The target is a bacterial acyl-CoA-binding protein: MSLIEEFTNAQERVKVLVERPDNLALLQLYSLFKQATAGDASTGKKPGMLDFVAKAKYEAWEAHQGKTKDQAMTEYIALVGELEGKNLK

The starting nanobody, numbered sequentially along its chain, is: DVQLVESGGGSVQAGGSLRLSCAASGRTLSIAAYAWFRQAPGKEREFVVAIDLLGDITSYADSVKGRFTISVDNAKDTVYLQMNSLKPEDTAVYYCAAKDVLVDSGAPYDYWGLGTQVTVSS

Folding the sequences together gives this model.
Amino acid sequence: MSLIEEFTNAQERVKVLVERPDNLALLQLYSLFKQATAGDASTGKKPGMLDFVAKAKYEAWEAHQGKTKDQAMTEYIALVGELEGKNLK
Amino acid sequence: DVQLVESGGGSVQAGGSLRLSCAASGRTLSIAAYAWFRQAPGKEREFVVAIDLLGDITSYADSVKGRFTISVDNAKDTVYLQMNSLKPEDTAVYYCAAKDVLVDSGAPYDYWGLGTQVTVSS
Repeated sequence: MSLIEEFTNAQERVKVLVERPDNLALLQLYSLFKQATAGDASTGKKPGMLDFVAKAKYEAWEAHQGKTKDQAMTEYIALVGELEGKNLK
Repeated sequence: DVQLVESGGGSVQAGGSLRLSCAASGRTLSIAAYAWFRQAPGKEREFVVAIDLLGDITSYADSVKGRFTISVDNAKDTVYLQMNSLKPEDTAVYYCAAKDVLVDSGAPYDYWGLGTQVTVSS
């Protein structure tokens, strides 16, 4: 299975997770997805201070600056597998 | 992929109370915020309250502070708005909205309900 096929498969598996990932894992799922599909956050619009969710999402994406799209796909796939394998209670 | 359904609206005398509910269904595991908005006839939709589940932050519009309380039951994917000391000015259609961590819609909220009517008589 190619990296892109594995990445696409992982996106579908996120939708059917049994338990809600913790907040940090949710932000990492988002931010790795953005790094994998859009690249660095450096050209994106910074959110306003009153929108905490948007700010947290942007900061998490920004933390991946310089990571290649392929590396971000690999890390996303690994994170999804970890969330599935934890048998979260 | 998320549906929001409001309930609990109705008519009440000034000074009375109502409790609104918003049931979320579908892919709810990544919802990071809920909000209530309201729209009176002929007016723009206005912010009432939001709860941010990532930062545990609750924000109220000044016009409702001390009278309205938002709460969330994560086990039921349901958000509530307890409205006390209601005034005729609170008459509006009340809308539930939700923000999904994993979605970039470009809008402040990704999902909206169809609304529930609240009418406060003097």

Every structure and binding outcome here is a prediction from a modeled interface, not a measurement.

Q: What does D104I, in the binder's CDR3, do to the starting design?

A: Predicted binding is much weaker. Asp104 forms salt bridges with the target's Lys34 and Lys57 and a hydrogen bond to its Tyr30. Isoleucine can do none of this, which probably explains why the variant has no reliable docked position. The starting design remains the parent, the design on which the next step builds.

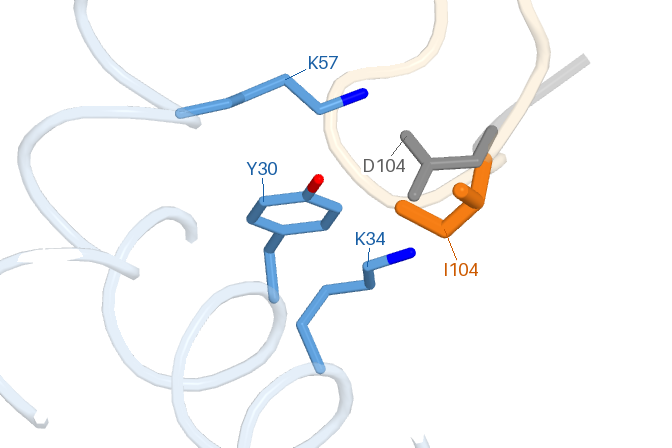
D104I is overlaid on the parent's pose, with the old side chain in gray, the new one in orange and the target's Tyr30, Lys34 and Lys57 in blue. These views use one predicted model apiece and draw its polar contacts as dashes; some don't hold up in repeat predictions, and the text doesn't count them.

Q: How does L54Q/D104W, spanning CDR2 and CDR3, fare?

A: The pair is computed to be highly unfavorable, and no convincing complex emerges. In the parent, Leu54 rests against the target's Asn23, Phe52 and Val53. Glutamine makes that position polar, while tryptophan removes the charge facing the target's lysines. Either replacement could be responsible, and neither is kept.

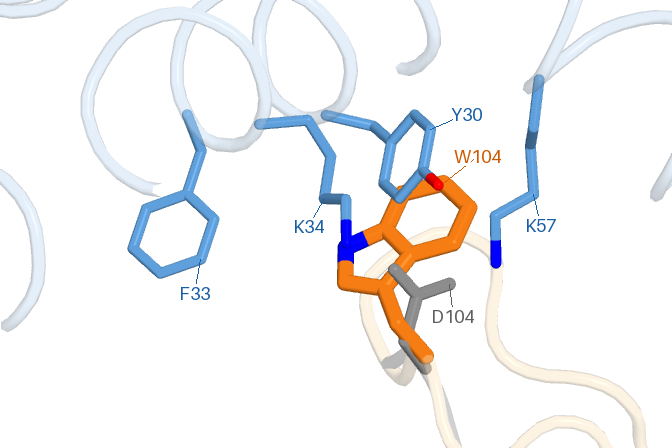
D104W is superimposed on the parent's pose beside the target's Tyr30, Phe33, Lys34 and Lys57.

Q: What happens with V101A in CDR3?

A: The variant is predicted to bind more weakly and is set aside. Alanine keeps the backbone hydrogen bond to the target's Lys57 but gives up valine's packing against Leu26 and Leu27, suggesting that a methyl group is too short for this greasy stretch of target helix. The binder's Leu54 also loses the target's Val53, and its Lys99 loses a salt bridge to the target's Asp51.

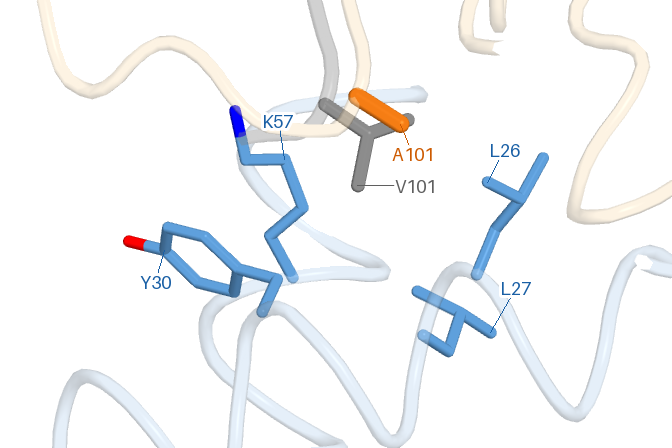
V101A is shown with the target's Leu26, Leu27, Tyr30 and Lys57.

Q: What about A32T/V103P, in CDR1 and CDR3?

A: This step is predicted to be very harmful, so the parent stands. The binder's Ala32 lies against the target's Val53, where a branched threonine may not fit. Its Val103 makes a backbone hydrogen bond to the target's Lys57, which proline could disturb by constraining the loop. The variant's placement is too uncertain to check either idea.

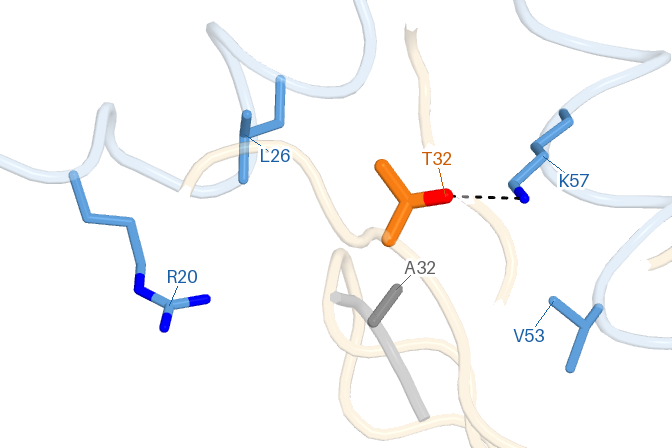
A32T appears near the target's Arg20, Leu26, Val53 and Lys57.

Q: How does L29F/L53Y, which puts aromatic rings in CDR1 and CDR2, compare?

A: Predicted binding is far weaker, with no dependable pose, and both replacements are dropped. The parent's Leu29 nestles against the target loop at Leu17, Glu19 and Arg20, with a backbone hydrogen bond to Arg20. Its Leu53 makes a backbone hydrogen bond to the target's Asn23. A bulky ring at either site might push the main chain out of bonding range.

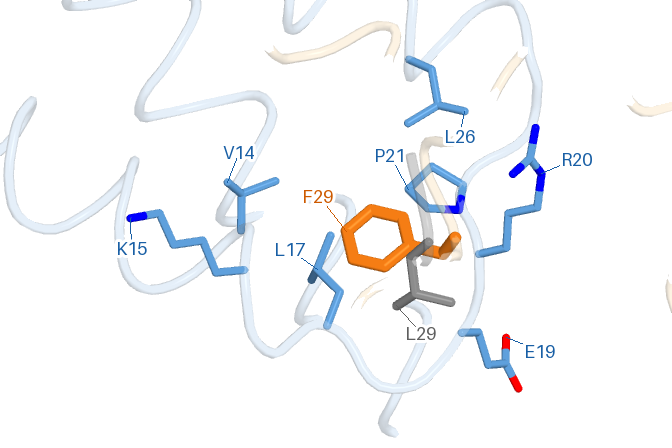
L29F is drawn among target residues including Leu17, Glu19, Arg20 and Pro21.

Q: What is the effect of R27D/D100E, in CDR1 and CDR3?

A: It is computed to be strongly unfavorable and is not kept. The binder's Arg27 lies along the target's Lys15, and its Asp100 makes a backbone hydrogen bond to the target's Lys57. Aspartate near a lysine looks attractive, and glutamate preserves the charge at position 100. With no trustworthy model of the new complex, the contacts leave this result unexplained.

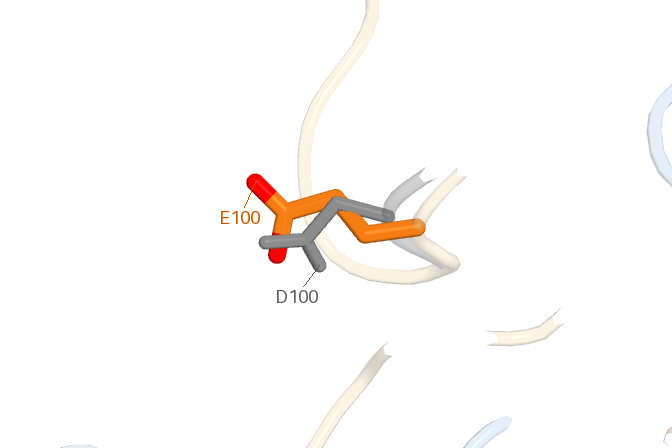
D100E is shown alone, with no target residue close enough to draw.

Q: Where does L29M/D52L, in CDR1 and CDR2, lead?

A: The variant is predicted to bind much more weakly, and its position on the target is unresolved. Methionine puts a flexible chain where the binder's branched Leu29 fits the target loop. Leucine replaces Asp52 beside the target's Phe52, seemingly a good hydrophobic match. Shape may matter more than greasiness, but the two effects cannot be separated, and the parent stays.

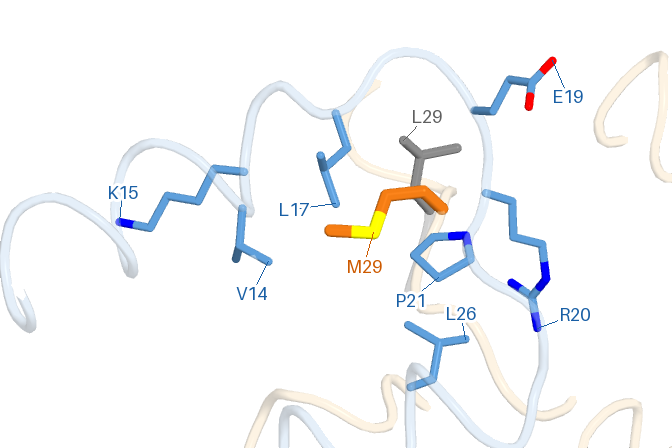
L29M is pictured with nearby target residues, including Leu17, Glu19, Arg20 and Leu26.

Q: What does P108R in CDR3 do?

A: Predicted binding is stronger, and this variant becomes the parent. Pro108 has no lasting contact with the target, whereas arginine just reaches the target's Asp51. A positive charge near that acid may help, as might freeing the loop from proline. The contacts explain this only partly, since the binder's Lys99 loses its salt bridge to Asp51 and sits near the target's like-charged Lys57.

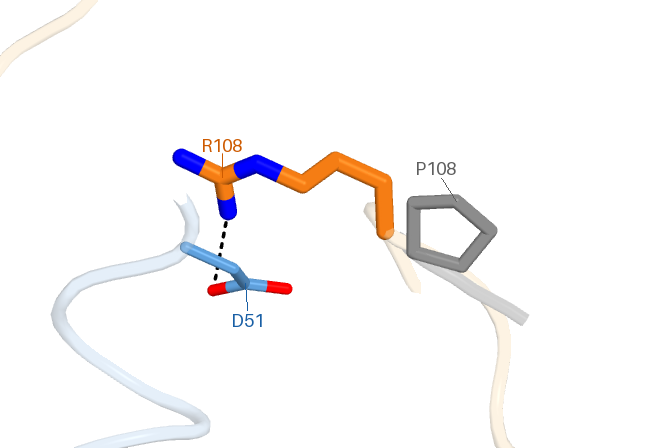
P108R is shown with the target's Asp51.

Q: How does the parent respond to A32G/G55S, in CDR1 and CDR2?

A: The pair is predicted to be helpful, and both replacements carry forward. Glycine only grazes the target's Val53, where alanine packs, and binder position 55 makes no consistent contact before or after. The salt bridge from the binder's Asp104 to the target's Lys57, seen in the starting design, is regained. The benefit may come indirectly from how the loops settle, and neither replacement can claim it alone.

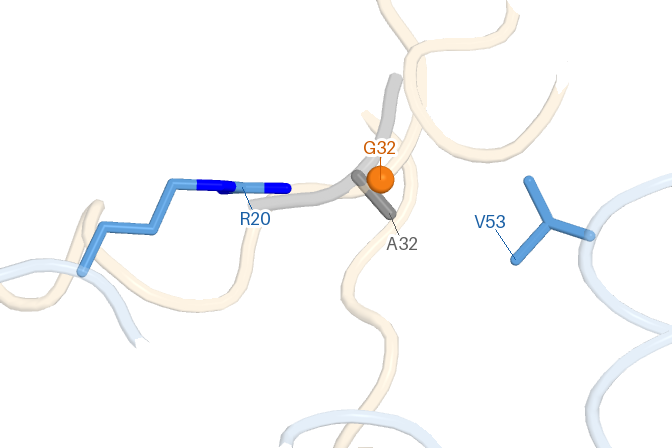
A32G is drawn beside the target's Arg20 and Val53.

Q: What follows from D100G in CDR3?

A: The replacement is computed to be unfavorable, so Asp100 stays. Glycine keeps the backbone hydrogen bond to the target's Lys57, but the binder's Asp104 loses its salbridge to that lysine. One reading is that glycine loosens the loop, so that a side chain with no packing role still matters for positioning its neighbors.

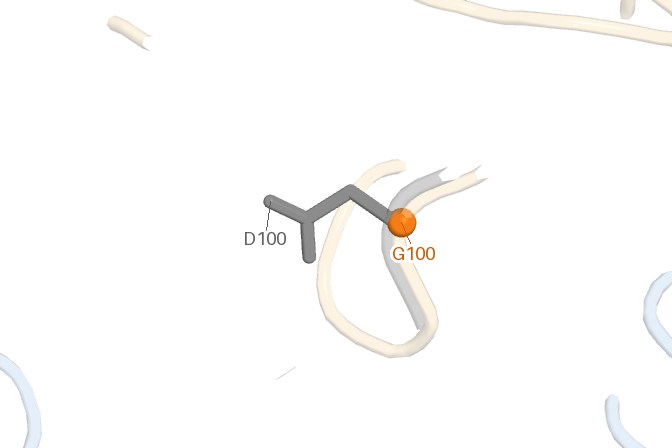
D100G appears with no target residue near enough to be included.

Q: And V101P, one position along?

A: Predicted binding is far weaker, no clear docking arrangement is found, and the parent is retained. Its Val101 touches the target's Leu26, Leu27 and Lys57 and makes a backbone hydrogen bond to that lysine. Proline is nonpolar and similar in size, but its ring restricts the main chain and probably cannot reproduce valine's fit.

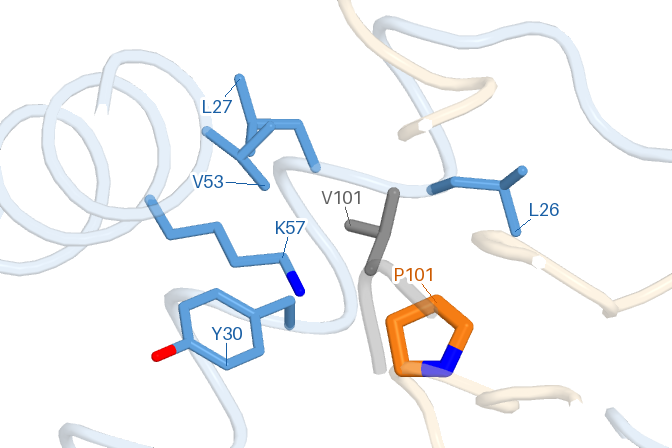
V101P is shown among the target's Leu26, Leu27, Tyr30, Val53 and Lys57.

Q: How does L29R/R108P, in CDR1 and CDR3, turn out?

A: It is predicted to be very harmful and is discarded. The binder's Arg29 hydrogen bonds to the backbone of the target's Val18 and still leans on Arg20, but it lacks leucine's packing with Leu17 and Glu19 and the backbone bond to Arg20. Restoring proline removes the light touch of Arg108 on the target's Leu50 and Asp51, and the binder's Asp104 loses its bridge to the target's Lys57. Both replacements plausibly contribute.

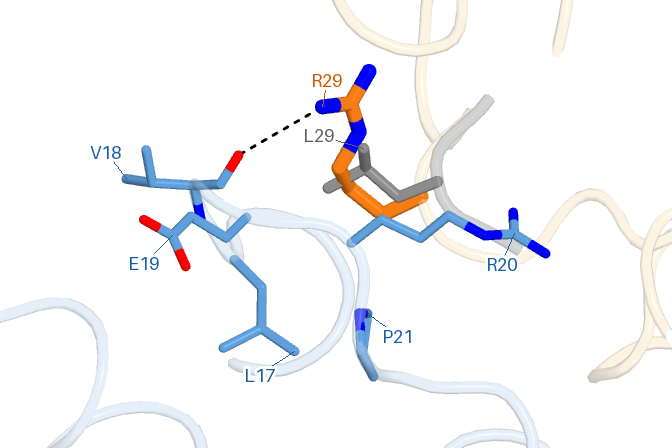
L29R is drawn along the target's Leu17, Val18, Glu19, Arg20 and Pro21.

Q: What about R27I/I31E, both in CDR1?

A: This variant is predicted to bind far more weakly and cannot be placed reliably, so the parent is unchanged. Isoleucine may be too short to reach the target's Lys15 as Arg27 does. The binder's Ile31 makes a backbone hydrogen bond to the target's Arg20, and although glutamate could in principle pair with that arginine, any such attraction fails to rescue the pair.

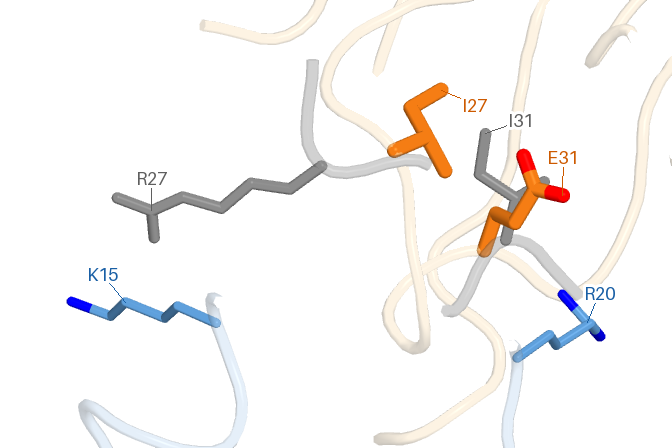
R27I/I31E is laid over the parent's pose near the target's Lys15 and Arg20.

Q: What does L102Y in CDR3 bring?

A: Predicted binding is much weaker, with no credible bound structure. The binder's Leu102 sits against Leu29 and Tyr30 on a target helix. Tyrosine is longer, flatter and polar at its tip, and it probably does not fit this hydrophobic site. Leucine stays.

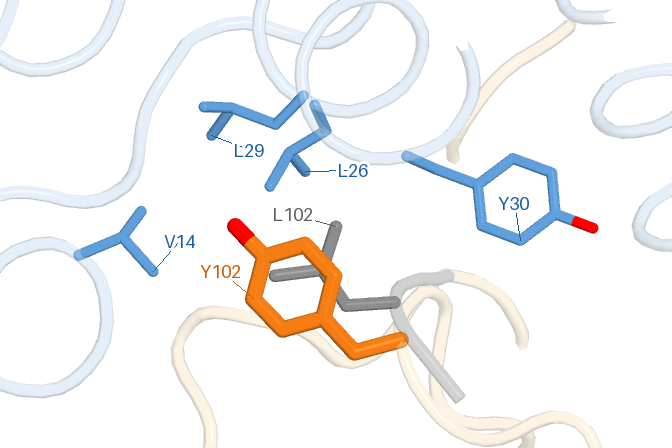
L102Y is pictured with the target's Val14, Leu26, Leu29 and Tyr30.

Q: How does L54W in CDR2 perform?

A: It is computed to be highly unfavorable and is not adopted. In this parent, Leu54 fits among the target's Asn23, Leu27 and Val53. Tryptophan is also hydrophobic, so its bulk is the likely problem, though the variant's pose is too doubtful to show a specific clash.

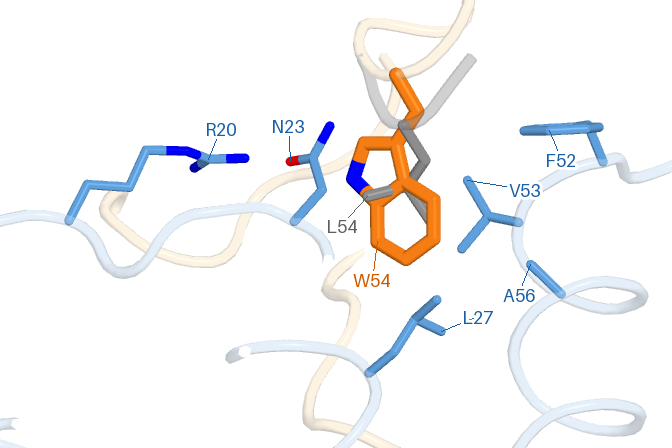
L54W appears with target residues including Asn23, Leu27, Phe52 and Val53.

Q: What happens with D52N/G106D, in CDR2 and CDR3?

A: The variant is predicted to bind more tightly and becomes the parent. Asn52 brushes the target's Phe52 and Val53 just as aspartate does, while Asp106 gains a faint contact with the target's Lys45, possibly a useful charge attraction. The binder's Leu102 also picks up the target's Leu26. However, its Asp104 loses the hydrogen bond and packing with the target's Tyr30 and the salt bridge to Lys57, so those contacts appear dispensable here. Which replacement drives the gain is unclear.

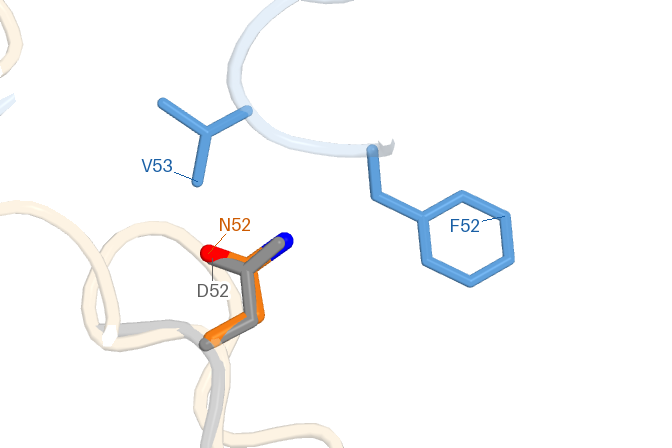
D52N is shown next to the target's Phe52 and Val53.

Q: What is the result of L53Q/V101M, in CDR2 and CDR3?

A: The step is predicted to be very harmful, and neither replacement is kept. Met101 still meets the target's Leu26 and Leu27 and keeps the backbone bond to Lys57, though it no longer packs against that lysine. Gln53 loses the backbone hydrogen bond to the target's Asn23, and the binder's Leu54 slips off the target's Val53. This suggests a displaced CDR2, which either replacement could cause.

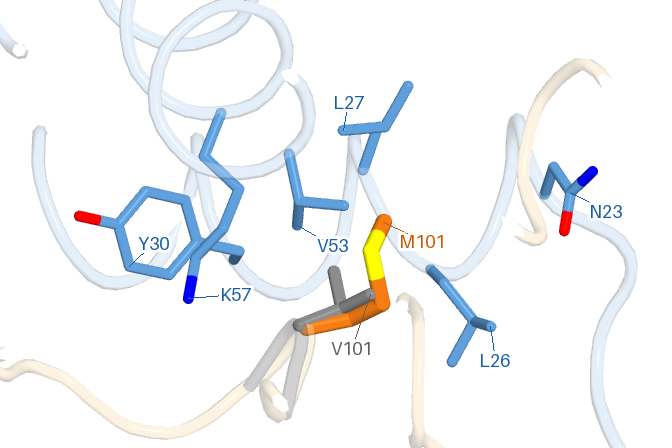
V101M is drawn with target residues including Asn23, Leu26, Leu27 and Lys57.

Q: How does S30K/N52H, in CDR1 and CDR2, compare with the parent?

A: Predicted binding is weaker, so the parent holds. Lys30, like serine, only skims the target's Arg20 and Leu26. The binder's His52 and Ile57 now press against the target's Phe52, but its Val101 loses the target's Leu27. Extra contact with Phe52 may be a poor trade for packing on the helix, although neither replacement is tested alone.

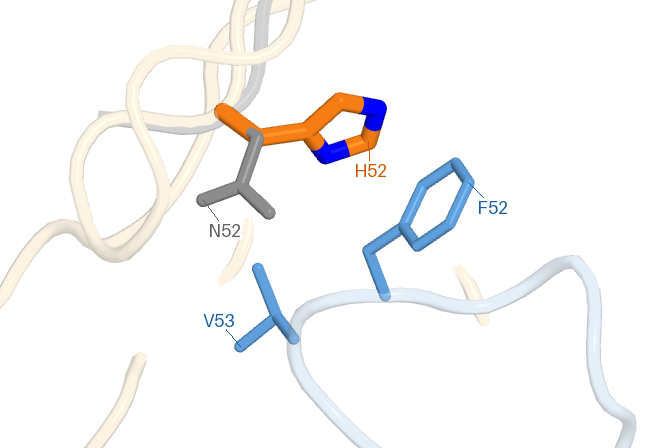
N52H is pictured beside the target's Phe52 and Val53.

The best design overall carries A32G/D52N/G55S/G106D/P108R and is predicted to bind far more tightly than the start, in a confidently modeled complex: DVQLVESGGGSVQAGGSLRLSCAASGRTLSIGAYAWFRQAPGKEREFVVAINLLSDITSYADSVKGRFTISVDNAKDTVYLQMNSLKPEDTAVYYCAAKDVLVDSDARYDYWGLGTQVTVSS

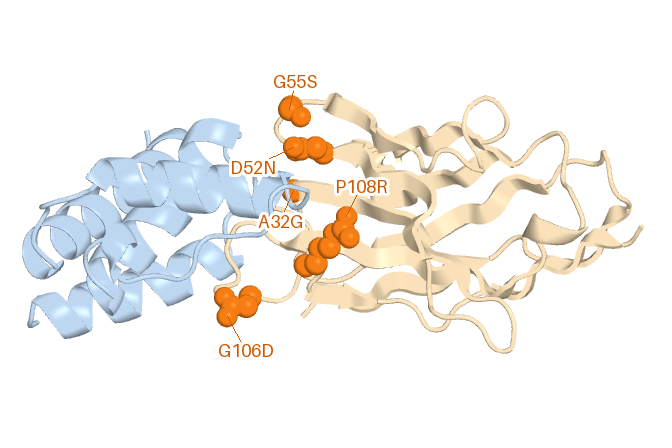
The whole final complex is shown with the target in pale blue, the binder in pale orange and the side chains that differ from the start as orange spheres.

The predictions favor a binder whose CDR3 lays medium-sized aliphatic side chains on the target helix running through Leu26, Leu27, Leu29 and Tyr30. The binder's Val101 and Leu102 fill that role, while its positions 100, 101 and 103 hold the target's Lys57 through backbone hydrogen bonds. Aspartate is favored at binder position 104, where the salt bridge to the target's Lys34 persists as other contacts come and go.

The other loops appear to need leucines. The binder's Leu29 lies against the target's Glu19 and Arg20, and its Leu54 fits among the target's Asn23, Leu27 and Val53. Backbone bonds to Arg20 and Asn23 support these contacts, and the binder's Arg27 rests on the target's Lys15.

The predicted gains come from around this core, in steps that put small residues at binder positions 32 and 55, asparagine at 52, and complementary charges near the target's Asp51 and Lys45. Of these, only P108R is shown to help on its own. The predictions argue against large aromatics at binder positions 54 and 102, alanine or proline at 101, glycine at 100 and a hydrophobic residue at 104.